# Mutating a minibinder against a Micromonospora protein

The starting design is a 73-residue minibinder that lays its fourth strand alongside a strand of its target, a septum formation-related domain-containing protein from Micromonospora. Every structure and binding outcome here comes from computation rather than experiment.

Target sequence, possibly a single domain: MLPGCAAGDVRLPAGAHCASELECYGPVRLRRDRAEATRVPCDGRHTWETYAEGDLPAALAGAGHGAVVADPAIQQVCNLSTFRLASGMPQATGWNLEVLPPAGTELDRTYRCLAGRGVDALAVPTLTGR

Starting binder: GITVTVDAPNIVSVEADDSDPLFLNVRLIIRDPDDGDEYIEWANIRKSEGTLTAYGYRLEYDADEGSLTIRPA

Predicted complex (target, then binder):
């Protein structure tokens, strides 16, 4: 659980919530504007850590990665403010933010807000509340 | 804005963000020539250094000119 989430008074934007468990991913691959990433152990090399989650709006069901990333509802959740609140980091210098949409099944509507520092640049659960 | 010059194969997209005081944060979309899959790769060029080698590319940022050049490593 991220430090900001563990503090018990995290005020994330409407529609956003902290990840219930630590999630880490390899690089995000795009194929025909569909995003995917392999979930990997957080104590090994990884590219991304999830700092927040949300439910994909129905209007974006089936939308491509570009459309999801550009949507204001997604940007209101996956942004620097949310990253700082959830992670407890006072500065976001050197962090990159990305969005991982759900796999596109009607049962999986959860999108993830990802933070990273480059391919395989993370080797510990950096954002967790250790 | 940043003027971007790409002199390298397989770069689909380049977006440079200079809002960070210490880094030029560059979002690349890179195509794997073997299967056509594209990857989102970030390259964070420390502004005090101006250069970074990553993903098989050499990235060179000139803050005075506001330019970014990407070449094969």

Binder E38 and I40 pair backbone to backbone with target L30 and V28. Binder Y39 rests on target R29, and binder W42 on target W48 and N96. Salt bridges join binder R27 to target E98 and binder D37 to target R31. Binder N44 hydrogen-bonds to the target's N96 and G94 backbone, while binder D20, L22 and F23 gather around target T93.

Each candidate is a mutation of the parent, the best binder so far.

## Y55H

What impact does Y55H have on binding strength?

Predicted strength is essentially unaffected, so the parent stays. The binder's loop tyrosine only grazes target V119. Histidine sits against it more fully, with no evident benefit.

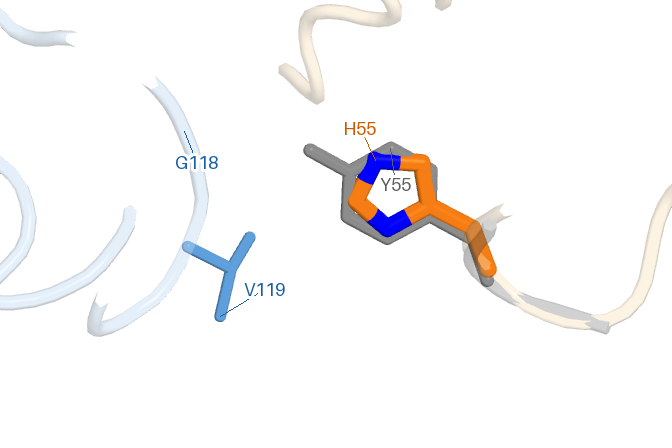
Y55H beside target G118 and V119, with the old side chain gray, the new one orange and target residues blue. The close-ups each come from a single predicted structure, whose polar contacts are dashed; only those that persist from model to model count as bonds in the text.

## Y39W

Would the Y39W variant outcompete the parent for the target?

Yes, it is predicted to, and it becomes the parent. On binder strand 4, tyrosine packs only against target R29, whereas tryptophan covers target P27, V28 and R29. Binder W42 also gains a hydrogen bond to target E98. The larger ring probably helps by burying more surface beside the paired strands.

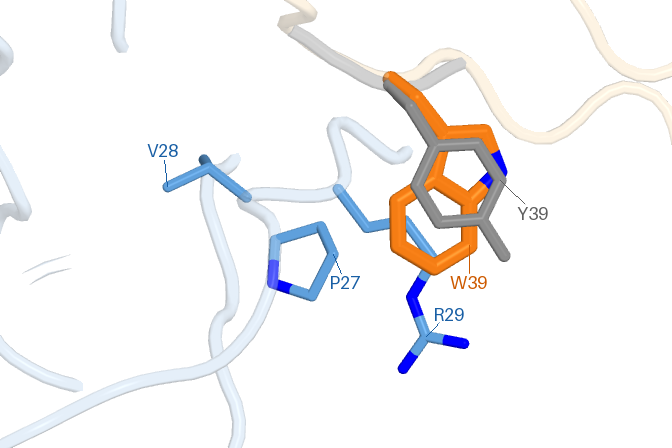
Y39W with target P27, V28 and R29.

## N44Q

Does N44Q affect how the binder binds the target?

It seems to: predicted binding weakens. Glutamine touches target G94 but loses both of asparagine's hydrogen bonds. Binder D20, L22 and F23 also lose contacts with the target's T93–G94 loop. The extra methylene may push the amide out of position.

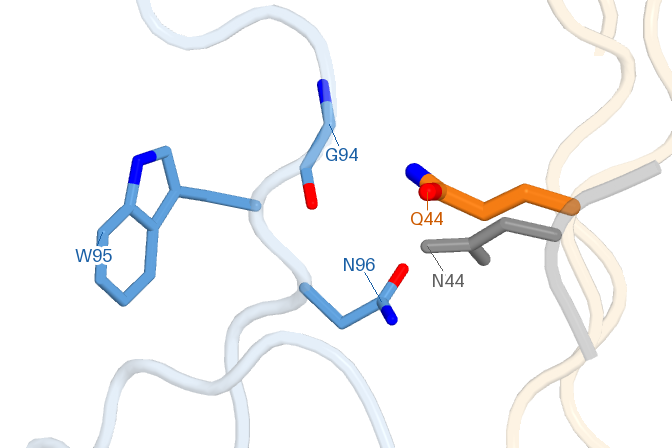
N44Q with target G94, W95 and N96.

## N44K

How does N44K change binding strength?

Predicted strength decreases. The candidate cannot be placed reliably on the target, so its contacts are unknown. Lysine, long and positively charged, is probably a poor substitute for the short amide that bonds to target G94 and N96.

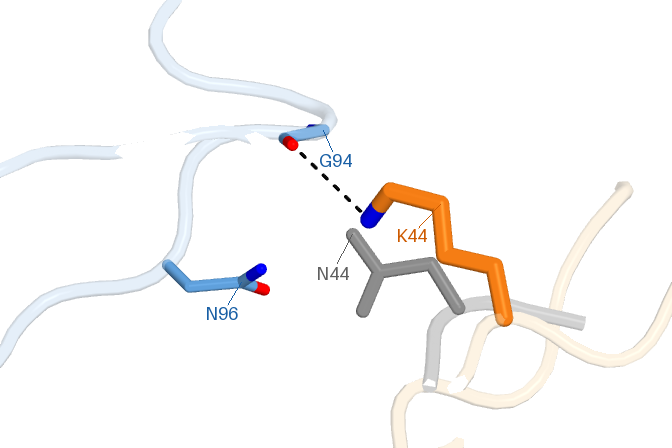
N44K with target G94 and N96.

## R27S

Would the R27S variant beat the parent to the target?

No, it is expected to lose by a wide margin. Arginine reaches from binder strand 3 to form a salt bridge with target E98, which short, neutral serine cannot do. That is a likely cause, though the candidate's modelled placement is too uncertain to confirm it.

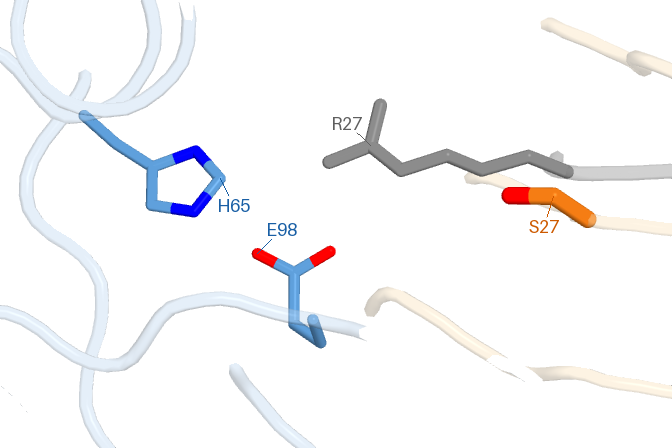
R27S with target H65 and E98.

## D37E

Does D37E make a difference to binding?

It appears to: predicted binding improves greatly, and the mutation joins Y39W in the parent. Before the change, the strand 4 aspartate packs against target R29 and R31 and forms salt bridges with both. Glutamate keeps both bridges but stops packing against target R31. No new contact explains the gain, although the longer side chain may meet the arginines with less strain.

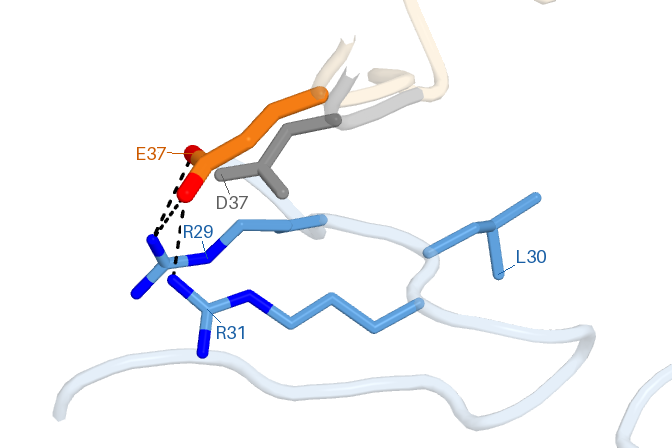
D37E with target R29, L30 and R31.

## E37F

What does E37F do to binding strength?

Computed strength falls sharply. Phenylalanine lies against target R29 and R31 but forfeits both salt bridges, and binder N44 loses its bond to the target G94 backbone. These arginines seem to need an opposite charge more than a surface to lean on.

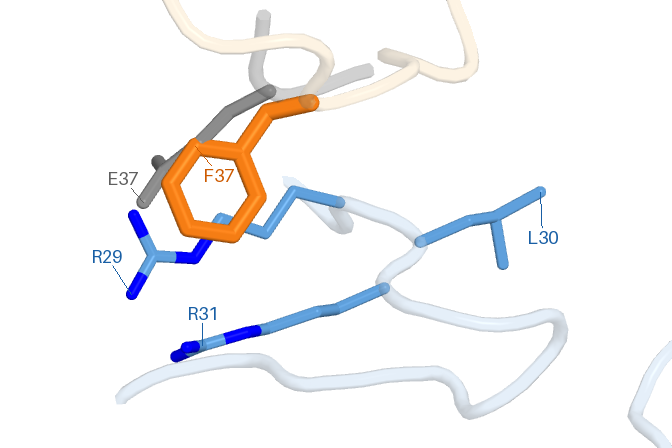
E37F with target R29, L30 and R31.

## E38K

Would the E38K variant outcompete the parent?

No, it is predicted to lose badly. Lysine preserves the backbone hydrogen bond to target L30, yet binder N44 loses both hydrogen bonds and binder Y55 no longer packs against target V119. The local contact does not explain this, but reversing the charge may shift how the binder sits.

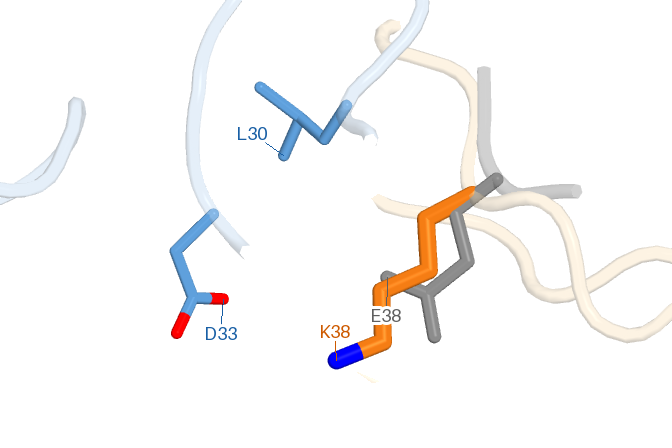
E38K with target L30 and D33.

## N44D

Does N44D alter the binder's hold on the target?

It seems to: modelled binding becomes much weaker. Aspartate keeps the hydrogen bond to target N96 but loses the one to the target G94 backbone, and binder W42 loses its bond to target E98. Aspartate matches asparagine in size but lacks its donor group. Together with the glutamine and lysine results, this suggests that both length and hydrogen-bond donation matter.

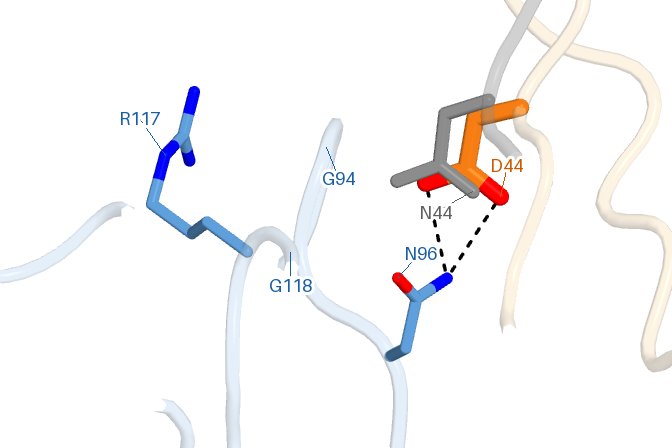
N44D with target G94, N96, R117 and G118.

## W39Y

What is the impact of W39Y on binding strength?

Predicted strength drops steeply. Restoring tyrosine keeps the contact with target R29 but gives up target P27 and V28, supporting the idea that tryptophan's breadth is what helps.

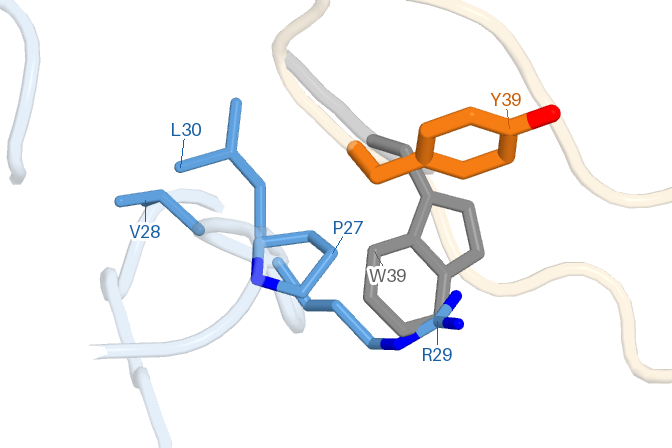
W39Y with target P27, V28, R29 and L30.

## W39Q

Could the W39Q variant win the target from the parent?

No, it is expected to fall far behind. Where tryptophan spreads across target P27, V28 and R29, glutamine merely brushes the last two. A flexible polar chain apparently cannot replace a broad, flat ring.

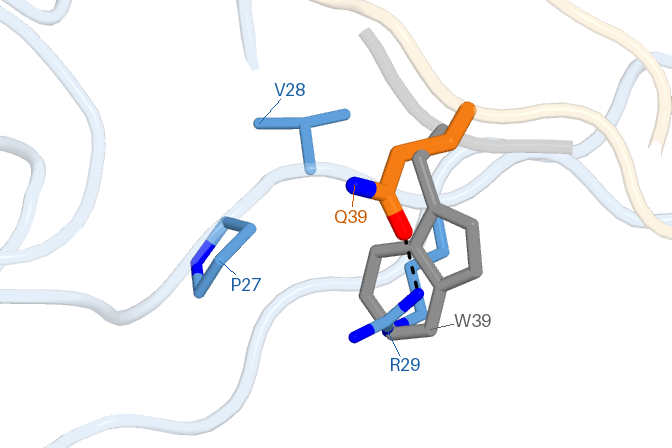
W39Q with target P27, V28 and R29.

## P21V

Does P21V affect binding?

It appears to: predicted binding weakens greatly, and no dependable bound arrangement emerges. The proline makes only glancing contact with target T93, too little to explain the loss. Its rigid ring may instead shape the binder loop that faces this part of the target.

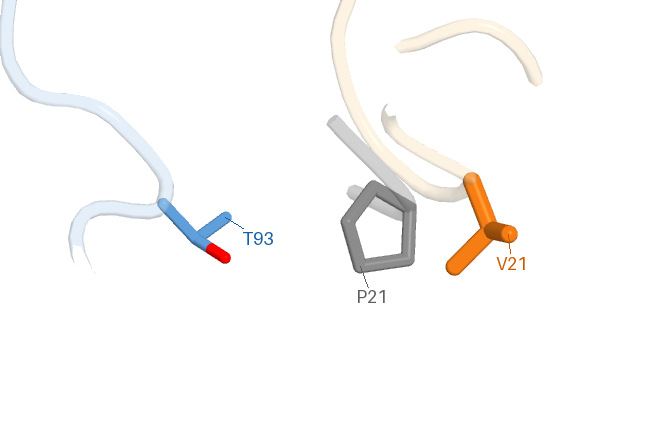
P21V with target T93.

## N25L

How does binding strength respond to N25L?

Predicted strength increases, and the mutation is carried forward with D37E+Y39W. On binder strand 3, asparagine only skims target W95 and N96, while leucine settles against target G94. Glycine leaves its backbone accessible, and a nonpolar side chain may cover that surface better than an amide with no firm partner on the target.

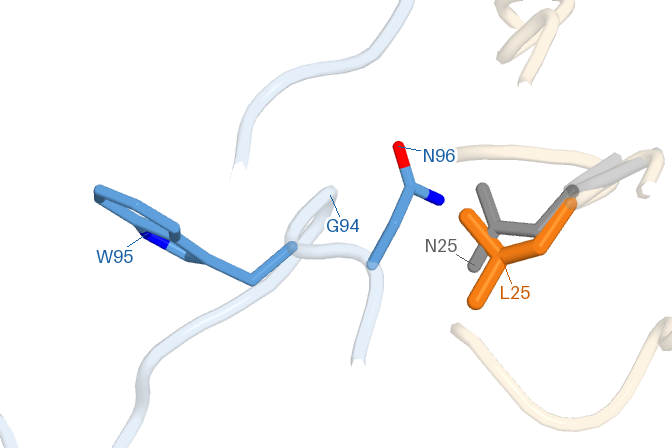
N25L with target G94, W95 and N96.

## A16V

Would the A16V variant outcompete the parent?

Plausibly not, as they are predicted to be evenly matched, and the parent stays. Neither residue at this position on binder strand 2 makes lasting contact with the target.

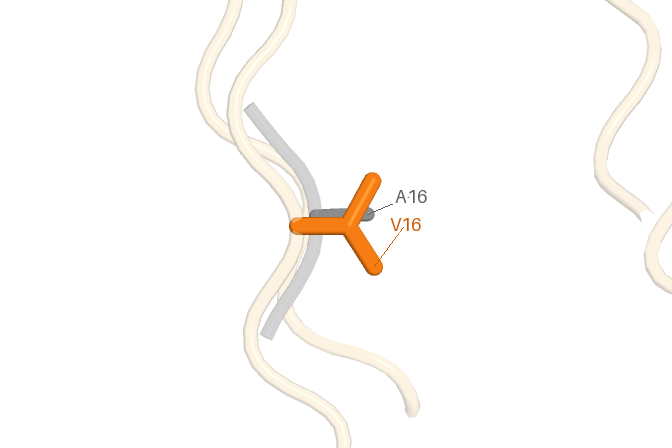
A16V, with no target residue close enough to draw.

## L52I

Does L52I change how well the binder binds?

It doesn't appear to in the predictions, so leucine is kept. Leucine on binder strand 5 has no consistent target contact, and isoleucine only just reaches target V119, probably too lightly to matter.

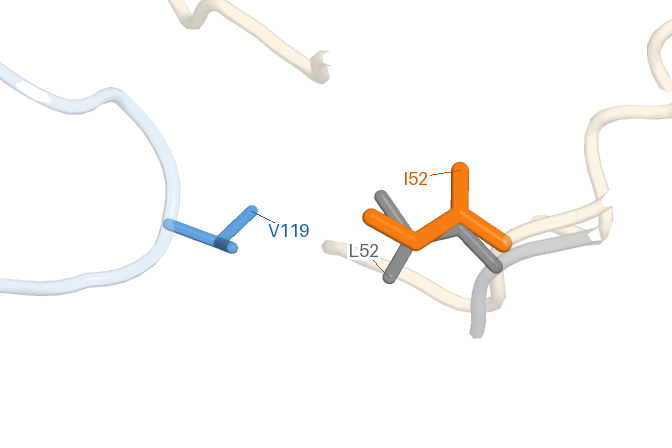
L52I with target V119.

## T69I

What effect does T69I have on binding strength?

Computed strength is about the same, and the parent is retained. Neither threonine nor isoleucine steadily engages the target from binder strand 7, so the added nonpolar surface presumably goes unused.

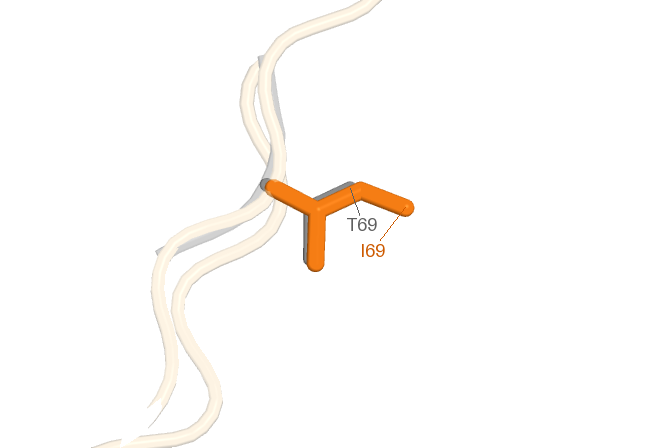
T69I, with no target residue near enough to show.

## W39Y with L25 present

Would the W39Y variant outcompete a parent that now carries N25L?

No, it is predicted to lose. Tyrosine again keeps target R29 while giving up target P27 and V28. Binder L25, which meets a different patch, does not seem to make tryptophan dispensable.

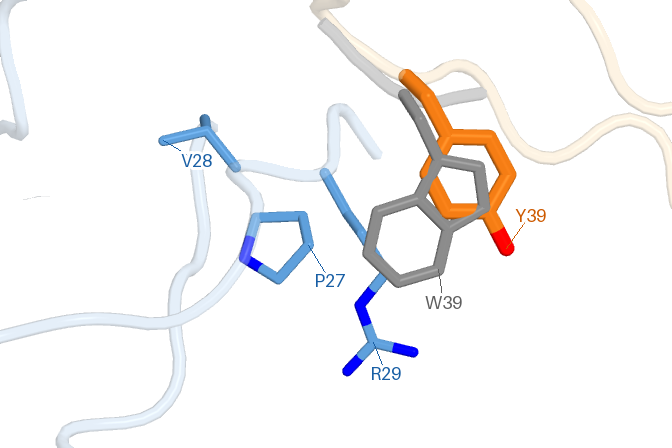
W39Y with target P27, V28 and R29.

## F23M

Does F23M influence binding to the target?

It seems to: modelled binding is far weaker. Phenylalanine on binder strand 3 presses against target G94, whereas methionine scarcely reaches target T93 and G94. Packing is also lost between binder P21, L25 and W42 and target T93, G94 and E98, respectively. The rigid ring may brace this side of the interface in a way flexible methionine cannot.

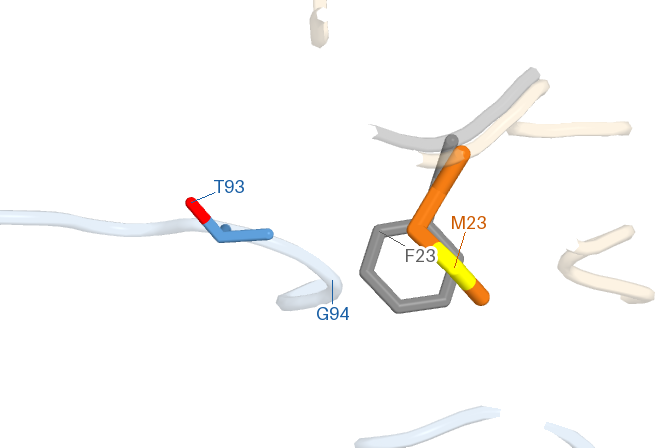
F23M with target T93 and G94.

## What this target wants from a binder

The best design carries N25L+D37E+Y39W. It is predicted to bind far better than the starting design, and its interface is modelled with confidence.

Final binder: GITVTVDAPNIVSVEADDSDPLFLLVRLIIRDPDDGEEWIEWANIRKSEGTLTAYGYRLEYDADEGSLTIRPA

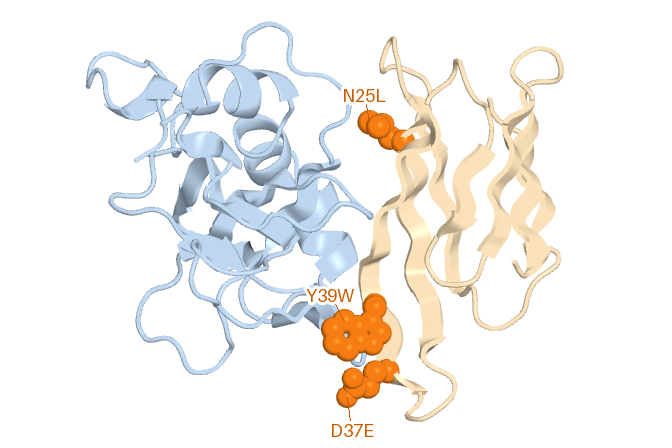
The final complex, with the target pale blue, the binder pale orange and the side chains changed by N25L+D37E+Y39W as orange spheres.

The predictions favor an interface built on binder strand 4, where E38 and I40 pair with the backbone of target L30 and V28. Along that strand, they prefer glutamate at 37 for target R29 and R31, tryptophan at 39 to cover target P27 through R29, and asparagine at 44 to bond with target G94 and N96. Binder I29, I40 and W42 supply further packing, though no candidate tests them.

Facing the target's T93–G94 loop, the predictions favor proline at binder position 21, an aromatic ring at 23 and nonpolar leucine at 25. Arginine at binder position 27 supplies the positive charge for target E98.

The predictions argue against removing the binder's charge at 27 or 37, reversing it at 38, shrinking the side chain at 39, changing length or charge at 44, and giving up the rings at 21 and 23. The substitutions tried at binder positions 16, 52, 55 and 69, at the rim or away from the interface, make little predicted difference.